User: Which surface of the target, the DinB-like domain-containing protein from Capsulimonas, does this 65-residue minibinder cover? Here are the starting sequences.
Target: MPTTIQNFLAEFTPKAAENLIAALLRLPEDKRLWAPSPTARPALSLVAECALNNSYTVDMIETRQWTAGTMEEYFQEQTDLMNGDWATLEALLRKNTERFTACVRDLPDDVLGDEITMPFGKFTMTHTISYPYWNMSYHEGQINYIASILDRLNEA
Starting binder: SSEEVERLLEEMEREAERLKERFEREMAEAKAQGDPLRQFQIVQDFMYAMGYLLFNTMKRVKEAS

Structure prediction before any mutation:
């Protein structure tokens, strides 16, 4: 059983990634870029965000600062991934989650209160390492809800 | 047709305004609570939803023209 936040996140963040992948794969292949409304996001956009964010989180743990490029570059990377082939995105998500897991497992307790400056505020290290697990679980819920909507539309 | 393109662009503008209003409201709430993790999530959701709205609109405009 996990006895620290680092051990918990190292164990359960990879499970959240696998649950996210499974939720995407339960959608019909031709519906993975479908969105329920003009202001909603399709499932592949959500998975692409998670793959990139898990890598950026490793960078933030290591450097103590936001290292991603401009917001436009960040959006463009996600757009390219969501419109690319699934095998590439799936592999990237798993790779970045494994990198995160290795990084957080060895993180000492005495840095958990350290601050990381973001463009829009400050995180603690505890906030930073928590986000991948939380964010992937949040987006899994959105994909599951998309699946429920699609089930009803297919019956109609 | 130019009428269909104009309609699509007007639709995009209305939806973009809805996204902006939601973003502003949610950010004000998150700031009031001192919740930086939620602020980050709200920024990501807004940027990606806006980007996808624009991407989809341009695709539909290309198909209609």
């Amino acid at each position: 059983m996990p006895t620290t936040i680092q051990n918990f996140l190292a164990e359960f963040t990879p499970k959240a990634a696998e649950n996210l992948i499974a939720a995407l794969l339960r959608l019909p292949e031709d519906k993975r870029l479908w969105a329920p409304s003009p202001t909603a996001r399709p499932a592949l956009s959500l998975v692409a965000e998670c793959a990139l964010n898990n890598s950026y989180t490793v960078d933030m743990i290591e450097t103590r600062q936001w290292t991603a490029g401009t917001m436009e570059e960040y959006f463009q990377e996600q757009t390219d991934l969501m419109n690319g082939d699934w095998a590439t995105l799936e592999a990237l998500l798993r790779k970045n989650t494994e990198r995160f897991t290795a990084c957080v497992r060895d993180l000492p307790d005495d840095v958990l209160g350290d601050e990381i400056t973001m463009p829009f505020g400050k995180f603690t290290m505890t906030h930073t390492i928590s986000y991948p697990y939380w964010n992937m679980s949040y987006h899994e819920g959105q994909i599951n809800y998309i699946a429920s909507i699609l089930d009803r539309l297919n019956e109609a | 047709s130019s009428e269909e393109v104009e309609r699509l662009l007007e639709e995009m503008e209305r939806e973009a305004e809805r996204l902006k209003e939601r973003f502003e409201r949610e950010m004000a709430e998150a700031k009031a609570q001192g919740d930086p993790l939620r602020q980050f999530q709200i920024v990501q959701d807004f940027m990606y939803a806006m980007g996808y709205l624009l991407f989809n609109t341009m695709k539909r405009v290309k198909e209609a023209s």

Expert: It covers a largely greasy, aromatic surface built from several target helices and the loops and strands beside them. Trp66, Met71, Tyr74 and Phe75 lie in one part; Met118, Phe120, Phe123, His127, Tyr131 and Trp134 form another. Polar groups such as Arg41 and Glu49 sit among them. The binder's second helix does most of the work: Leu37 and Phe40 meet the second group, while Met47 and Tyr48 meet the first. Its first helix adds Glu15 and Leu19 near the target's Pro38 and Thr39. Nothing here is measured: the structures are computed, and every effect on binding is a model's prediction.

User: Take a variant with two replacements, Glu15 to Phe on the first helix and Leu53 to Tyr on the second. How does it compare with the starting design?

Expert: It is predicted to bind worse, so the start remains the best design so far. Glu15 rests on the target's Pro38, and Leu53 only grazes that residue. With both aromatics in place, the model has no trustworthy placement for the complex, so their new contacts are unknown. Perhaps two bulky rings are too much for this small edge, but the pair can't be separated.

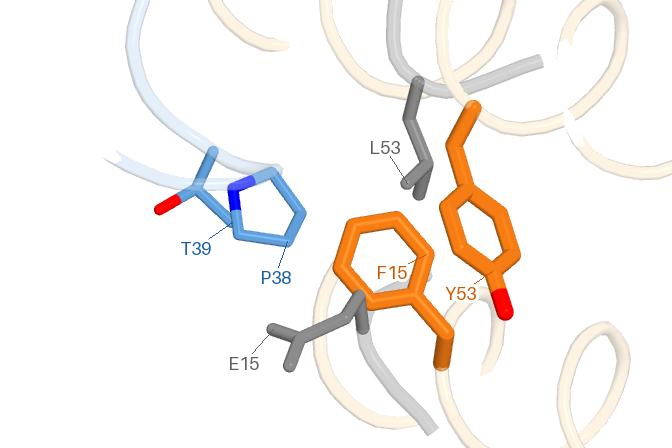
Glu15 to Phe and Leu53 to Tyr near the target's Pro38 and Thr39, with old side chains gray, new ones orange and target residues blue. Only one of the repeated predictions is pictured each time, with dashes for its possible hydrogen bonds; only those that persist from model to model count as bonds in the text.

User: What about Gln44 to Ile with Ala49 to Leu, both on the second helix?

Expert: Predicted binding is essentially unchanged, and neither replacement is carried forward. Gln44 hydrogen-bonds to the target's Glu49, Tyr74 and Tyr131. Ile44 gives up those bonds but still packs against Glu49 and Tyr74. Leu49 settles on Thr39, Ala40 and Arg41, where Ala49 has only marginal contact. Added greasy contact may offset the lost hydrogen bonds.

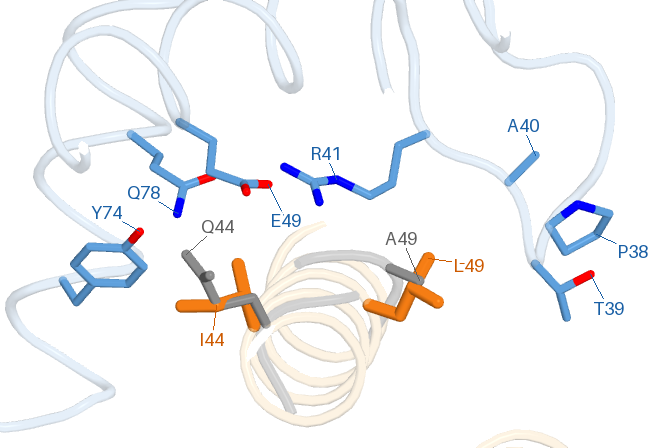
Gln44 to Ile and Ala49 to Leu beside target residues including Thr39, Arg41, Glu49 and Tyr74.

User: Now three at once: Glu6 to Arg on the first helix, and Gln44 to Met and Tyr52 to Lys on the second.

Expert: This variant is predicted to bind better, and all three replacements are carried forward. Met44 trades the hydrogen bonds of Gln44 for packing on the target's Trp66 and Tyr74, a plausible match of greasy with aromatic. Tyr52 contacts Pro42 and Met82 and hydrogen-bonds to the backbone of Leu33; Lys52 lies on Phe75 instead. Residue 6 has no steady target contact either way. Elsewhere, the binder's Tyr48 gains a hydrogen bond to Ser45. The credit belongs to the set, not to any one member.

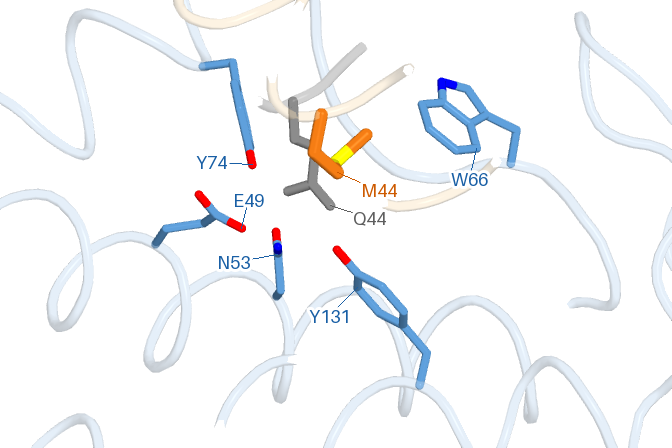
Gln44 to Met among the target's Glu49, Asn53, Trp66, Tyr74 and Tyr131.

User: On that new best design, what do Leu37 to Phe, Phe40 to Leu and Gly51 to Asp do together?

Expert: They are predicted to be severely damaging, and the best design so far stands. Leu37 packs among the target's His127, Ser130, Tyr131 and Trp134; Phe40 covers Met118 and Tyr131; Gly51 skims Met71, Glu72 and Phe75. The model can't place the altered complex reliably. One possible factor is Asp51, which brings negative charge close to the target's Glu72, though the three aren't tested apart.

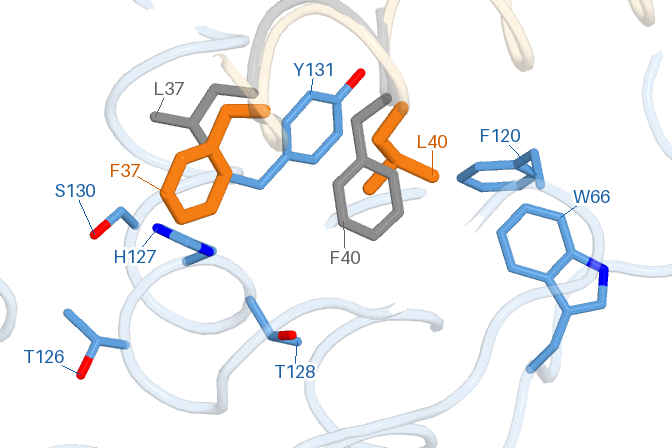
Leu37 to Phe and Phe40 to Leu, laid onto the earlier design's pose, near target residues including Phe120, His127, Tyr131 and Ser130.

User: And Phe40 to Ile, Met47 to Phe and Tyr48 to Arg?

Expert: This one scores far below the best design so far in the predictions and is dropped. Met47 fills space beside the target's Trp66, Met71 and Tyr74. Tyr48 touches Arg41, Tyr74, Phe75 and Gln78 and hydrogen-bonds to Ser45. No dependable pose shows what replaces these contacts. Arg48 would put positive charge near the target's Arg41, a likely but unproven part of the loss.

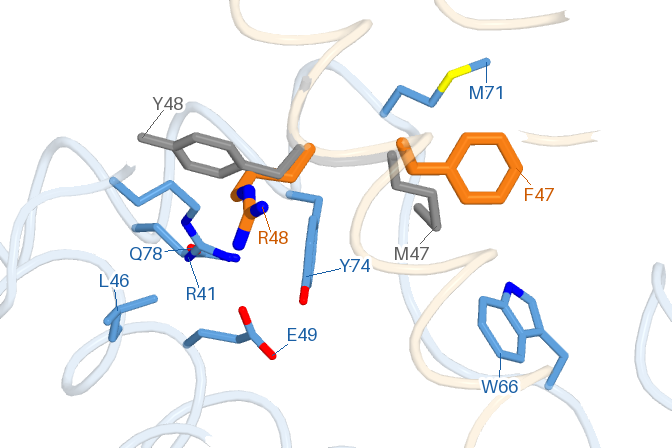
Met47 to Phe and Tyr48 to Arg, laid onto the earlier design's pose, near target residues including Arg41, Trp66, Met71 and Tyr74.

User: Suppose Phe40 becomes Met and Phe55, further along the same helix, becomes Ser.

Expert: That pair is predicted to be advantageous, and both replacements join the best design so far. Phe40 packs on the target's Met118 and Tyr131, whereas Met40 reaches Phe123, His127 and Tyr131. Ser55 still touches Phe75, as Phe55 does. A flexible, greasy Met may fit among these rings more easily than a rigid one, but the gain belongs to the pair.

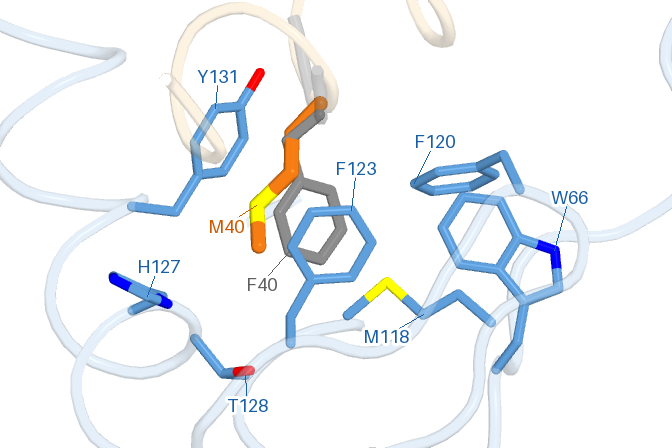
Phe40 to Met among target residues including Met118, Phe123, His127 and Tyr131.

User: Next, Met27 to Leu on the first helix, with Gln41 to His and Gly51 to Asp on the second?

Expert: Predicted binding is greatly reduced, and none of the three is kept. Met27 makes only slight contact with the target's Phe120. Gln41 does more, packing on Trp134 and Tyr138 and hydrogen-bonding to Tyr131. The model loses confidence in the pose, so His41's contacts can't be read. Asp51 again places negative charge near Glu72, which may contribute.

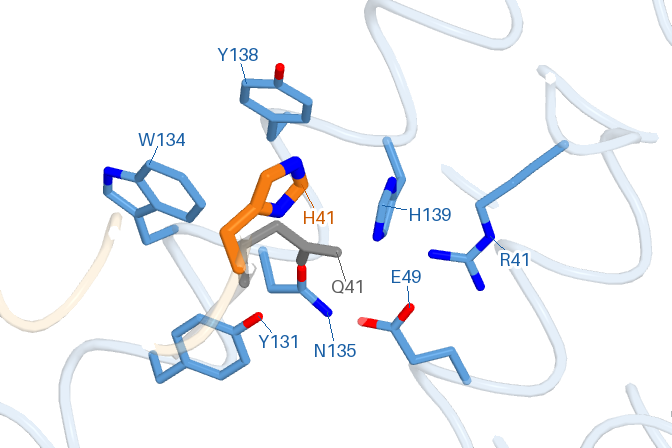
Gln41 to His near target residues including Tyr131, Trp134, Asn135 and Tyr138.

User: What of Arg22 to Glu on the first helix and Arg38 to Leu on the second?

Expert: The variant scores above the best design so far in the predictions, and both replacements are carried forward. The contacts hardly explain it. Residue 22 has no steady target contact before or after, and residue 38 stays at the fringe of the target's Trp134. Met44 gains Met118, while Pro36 loses Phe123 and Met40 loses His127. The cause remains open.

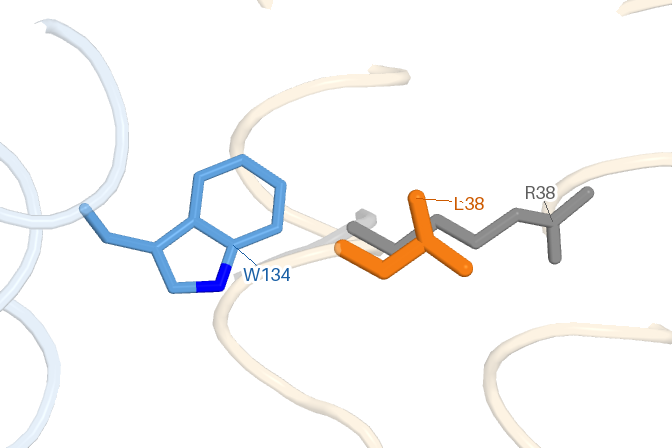
Arg38 to Leu beside the target's Trp134.

User: Then Leu37 to Lys, Gln41 to Met and Met47 to Gln, all on the second helix?

Expert: Together they are predicted to weaken binding greatly, so the best design so far is unchanged. Leu37 lies against the target's His127, Ser130, Tyr131 and Trp134, and Met47 against Trp66, Met71, Tyr74 and Pro119. Gln41 packs on Trp134 and Tyr138. The new pose is unreliable. Putting charged Lys and polar Gln where greasy side chains sit is a plausible cause, with the shares unresolved.

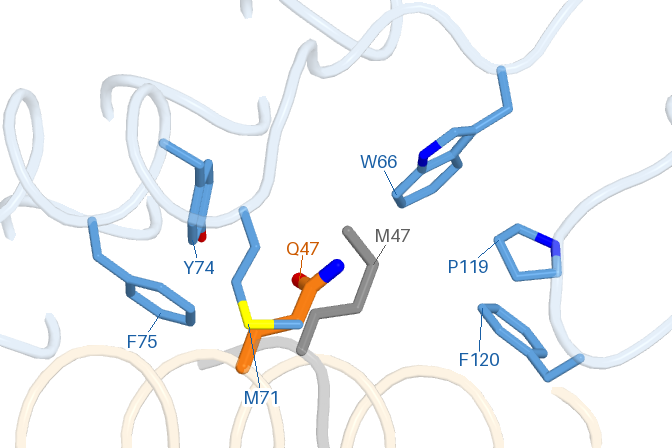
Met47 to Gln among target residues including Trp66, Met71, Tyr74 and Pro119.

User: How about Gly51 to Ile together with Ser55 to Phe?

Expert: Predicted to be strongly damaging; both are left out. Gly51 sits lightly against the target's Met71, Glu72 and Phe75, and Ser55 packs on Phe75. The model offers no firm placement with the larger side chains. Crowding is a reasonable guess, since both replacements add bulk along one stretch of the interface.

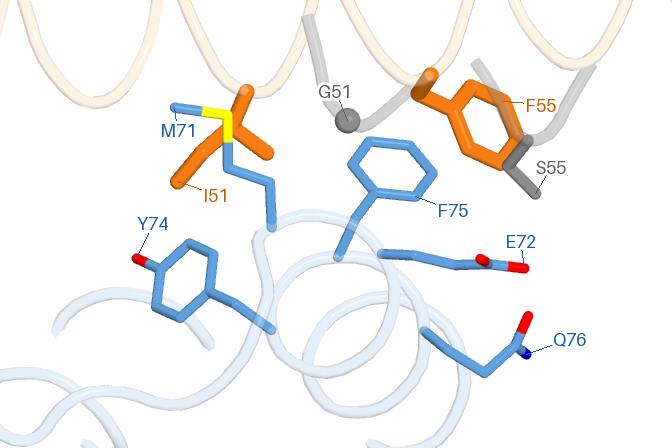
Gly51 to Ile and Ser55 to Phe near target residues including Met71, Glu72 and Phe75.

User: Leu37 to Phe comes up again, now with Ser55 to Leu. What happens?

Expert: The variant is predicted to bind much worse and isn't adopted. This time the pose is readable, yet the contacts don't account for the size of the drop. Phe37 keeps all four of Leu37's partners, the target's His127, Ser130, Tyr131 and Trp134, and Leu55 still rests on Phe75. Nearby, Phe23 loses Phe120 and Met44 swaps Met118 for Glu49, modest shifts for so large a fall.

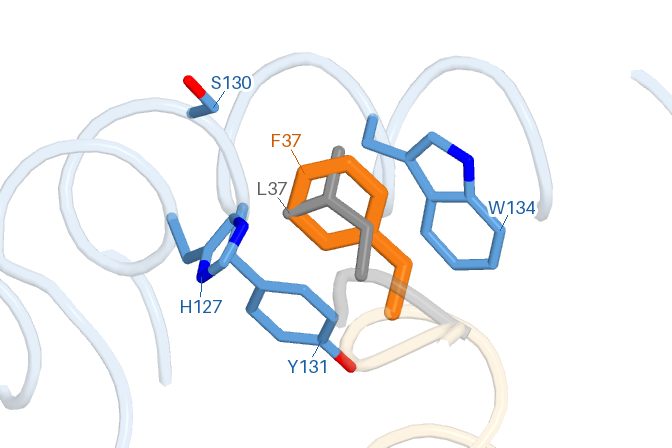
Leu37 to Phe among the target's His127, Ser130, Tyr131 and Trp134.

User: And Met44 to Asn with Gly51 to Ser?

Expert: Predicted binding falls sharply, and the best design so far holds. Met44 packs on the target's Trp66, Tyr74, Met118 and Tyr131, while Gly51 has only light contact with its neighbors. The complex can't be placed with certainty. Asn is shorter and more polar than Met, so it probably suits this greasy pocket poorly, though Ser51 may share the blame.

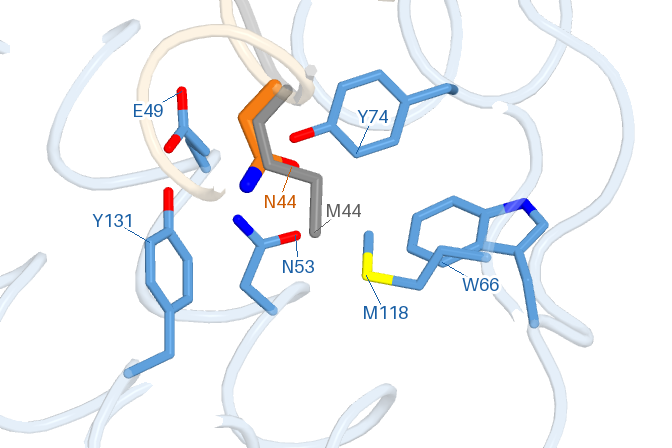
Met44 to Asn, laid onto the earlier design's pose, near target residues including Trp66, Tyr74, Met118 and Tyr131.

User: What if Tyr48 becomes Ala and Lys52 becomes Phe?

Expert: That is predicted to be heavily damaging, and neither is retained. Tyr48 contacts the target's Arg41, Tyr74, Phe75 and Gln78 and hydrogen-bonds to Ser45; Ala48 keeps only Arg41. Phe52 gains ground, touching Arg41, Pro42 and Met82 as well as Phe75. Those extra contacts apparently don't make up for the large side chain lost at 48.

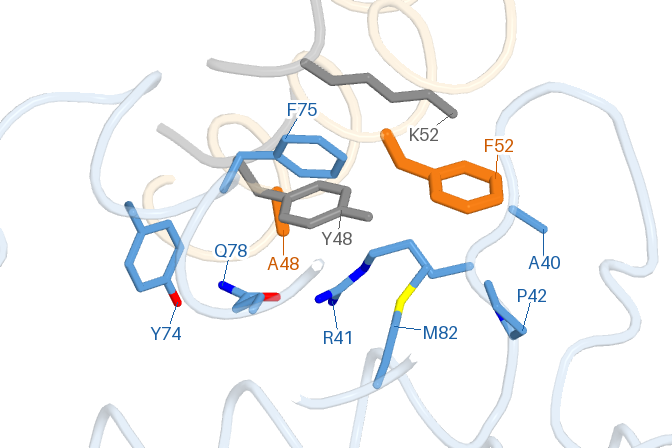
Tyr48 to Ala and Lys52 to Phe near target residues including Arg41, Pro42, Phe75 and Gln78.

User: At the start of the second helix, what about Pro36 to Arg and Gln39 to Glu?

Expert: The pair is predicted to be tolerated, scoring about level with the best design so far, which is kept as it was. Arg36 holds Pro36's contact with the target's His127, adds Phe123 and hydrogen-bonds to the backbone of Lys122. Glu39 stays on Phe123, as Gln39 does. Meanwhile Met40, Met44 and Met47 each lose a contact, which may cancel the gains.

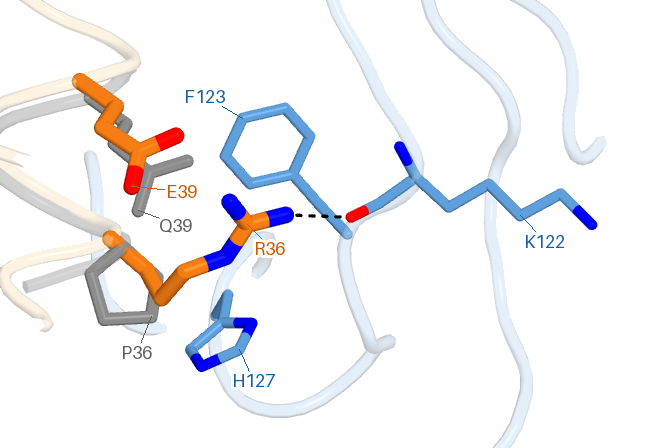
Pro36 to Arg and Gln39 to Glu near the target's Lys122, Phe123 and His127.

User: Mid-helix, Met40 to Pro and Phe46 to Gly?

Expert: This is predicted to weaken binding greatly, and it goes no further. Met40 packs on the target's Phe123, Thr128 and Tyr131, and Phe46 on Phe120. No credible pose remains. Both Pro and Gly tend to disrupt helices, so the binder's own shape may suffer along with its contacts.

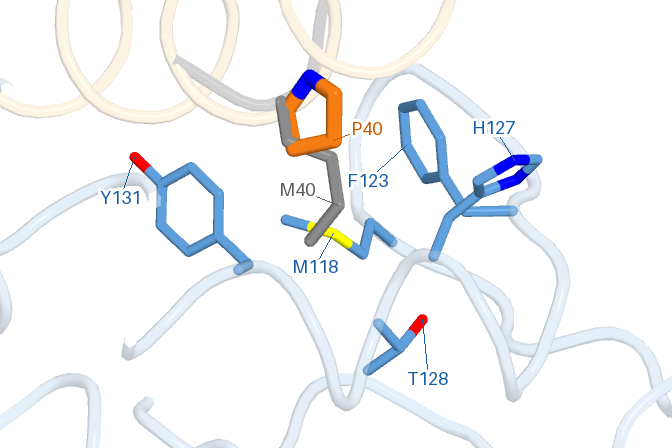
Met40 to Pro, laid onto the earlier design's pose, near target residues including Met118, Phe123, Thr128 and Tyr131.

User: Consider Met44 to Arg, Asp45 to Gln and Tyr48 to Glu.

Expert: The trio scores far below the best design so far in the predictions and is set aside. Met44 and Tyr48 both make broad contacts with the target's aromatics, and Tyr48 also bonds to Ser45. Asp45 lies near Glu49, a like charge, so removing its charge might seem helpful. The pose is too uncertain to show any such benefit. Charge introduced at 44 and 48, in largely greasy surroundings, is a likely problem.

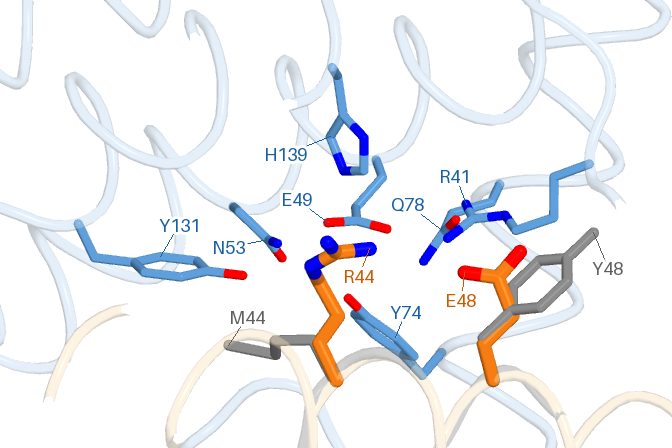
Met44 to Arg and Tyr48 to Glu, laid onto the earlier design's pose, near target residues including Arg41, Glu49, Tyr74 and Tyr131.

User: Pro36 to Ala and Met50 to Arg?

Expert: Predicted binding is much reduced, and both are rejected. Pro36 packs on the target's His127 and Met50 on Met71. The model can't settle on a pose for the variant. Exchanging greasy Met50 for a charged side chain beside Met71 is the more obvious liability, but Ala36 isn't tested alone.

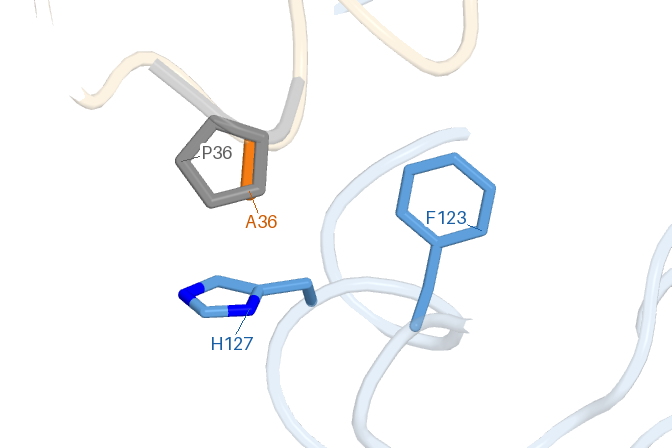
Pro36 to Ala, laid onto the earlier design's pose, near the target's Phe123 and His127.

User: And Gln41 to Asn with Tyr48 to Ala?

Expert: The variant is predicted to bind worse, a plain loss, and the best design so far stays. Asn41 keeps the target's Trp134 and picks up Tyr131 but lets go of Tyr138. Ala48 retains only Tyr74, losing Arg41, Phe75, Gln78 and the hydrogen bond to Ser45. Smaller side chains at both positions probably leave the surface less well covered.

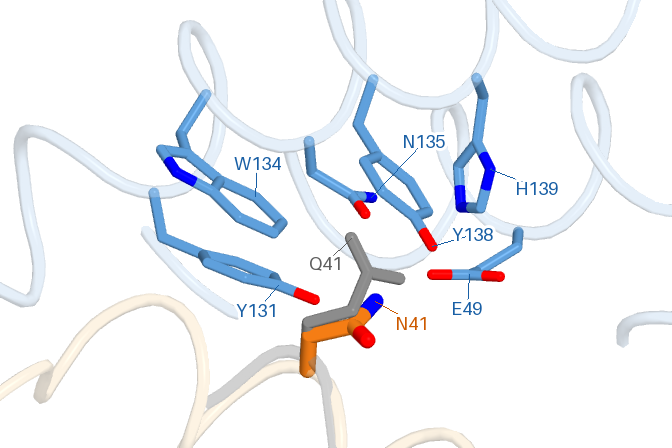
Gln41 to Asn near target residues including Tyr131, Trp134, Asn135 and Tyr138.

User: Which design is the overall best, then?

Expert: It is the start plus seven replacements: Glu6 to Arg, Arg22 to Glu, Arg38 to Leu, Phe40 to Met, Gln44 to Met, Tyr52 to Lys and Phe55 to Ser. It is predicted to bind far better than the start.
Final binder: SSEEVRRLLEEMEREAERLKEEFEREMAEAKAQGDPLLQMQIVMDFMYAMGKLLSNTMKRVKEAS

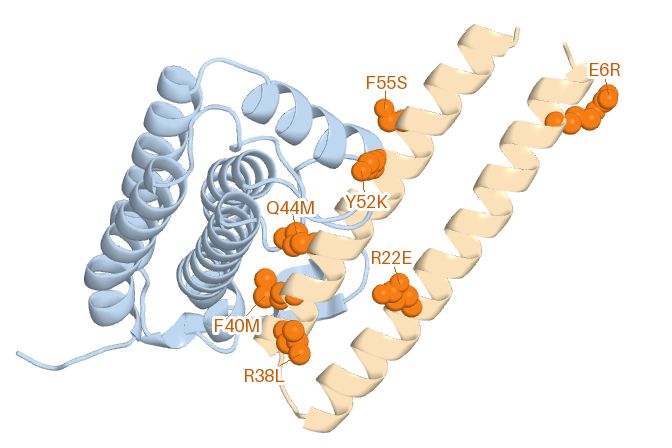
The whole final complex, with the target pale blue, the binder pale orange and the side chains that differ from the start shown as orange spheres.

User: So what does this target want from a binder?

Expert: The predictions favor a second helix that lays mostly greasy, flexible side chains across the target's aromatics. Leu37, Met40, Met44 and Met47 carry that role, and Met50 adds to it on Met71. At 44, Met appears in a gain, Ile in a draw, and Asn and Arg in large losses. At 40, Met is favored over Phe, while Leu, Ile and Pro appear only in failing sets.

Tyr48 looks worth keeping: it pairs broad contact with a hydrogen bond to Ser45, and every variant that replaces it scores lower. Gln41 also seems best left alone beside Trp134 and Tyr138. Near Phe75, Lys52 and small Ser55 are favored over the bulkier choices tried. Gly51 is best left as it is, since Asp, Ile and Ser all come with large losses. Position 36 may be more forgiving, as Arg is tolerated there alongside Glu39.

What to avoid, on these predictions, is charge in the greasy center, added bulk around 51 and 55, and helix breakers at mid-helix. Every variant combines replacements, so these are leanings about positions, not proof about single residues.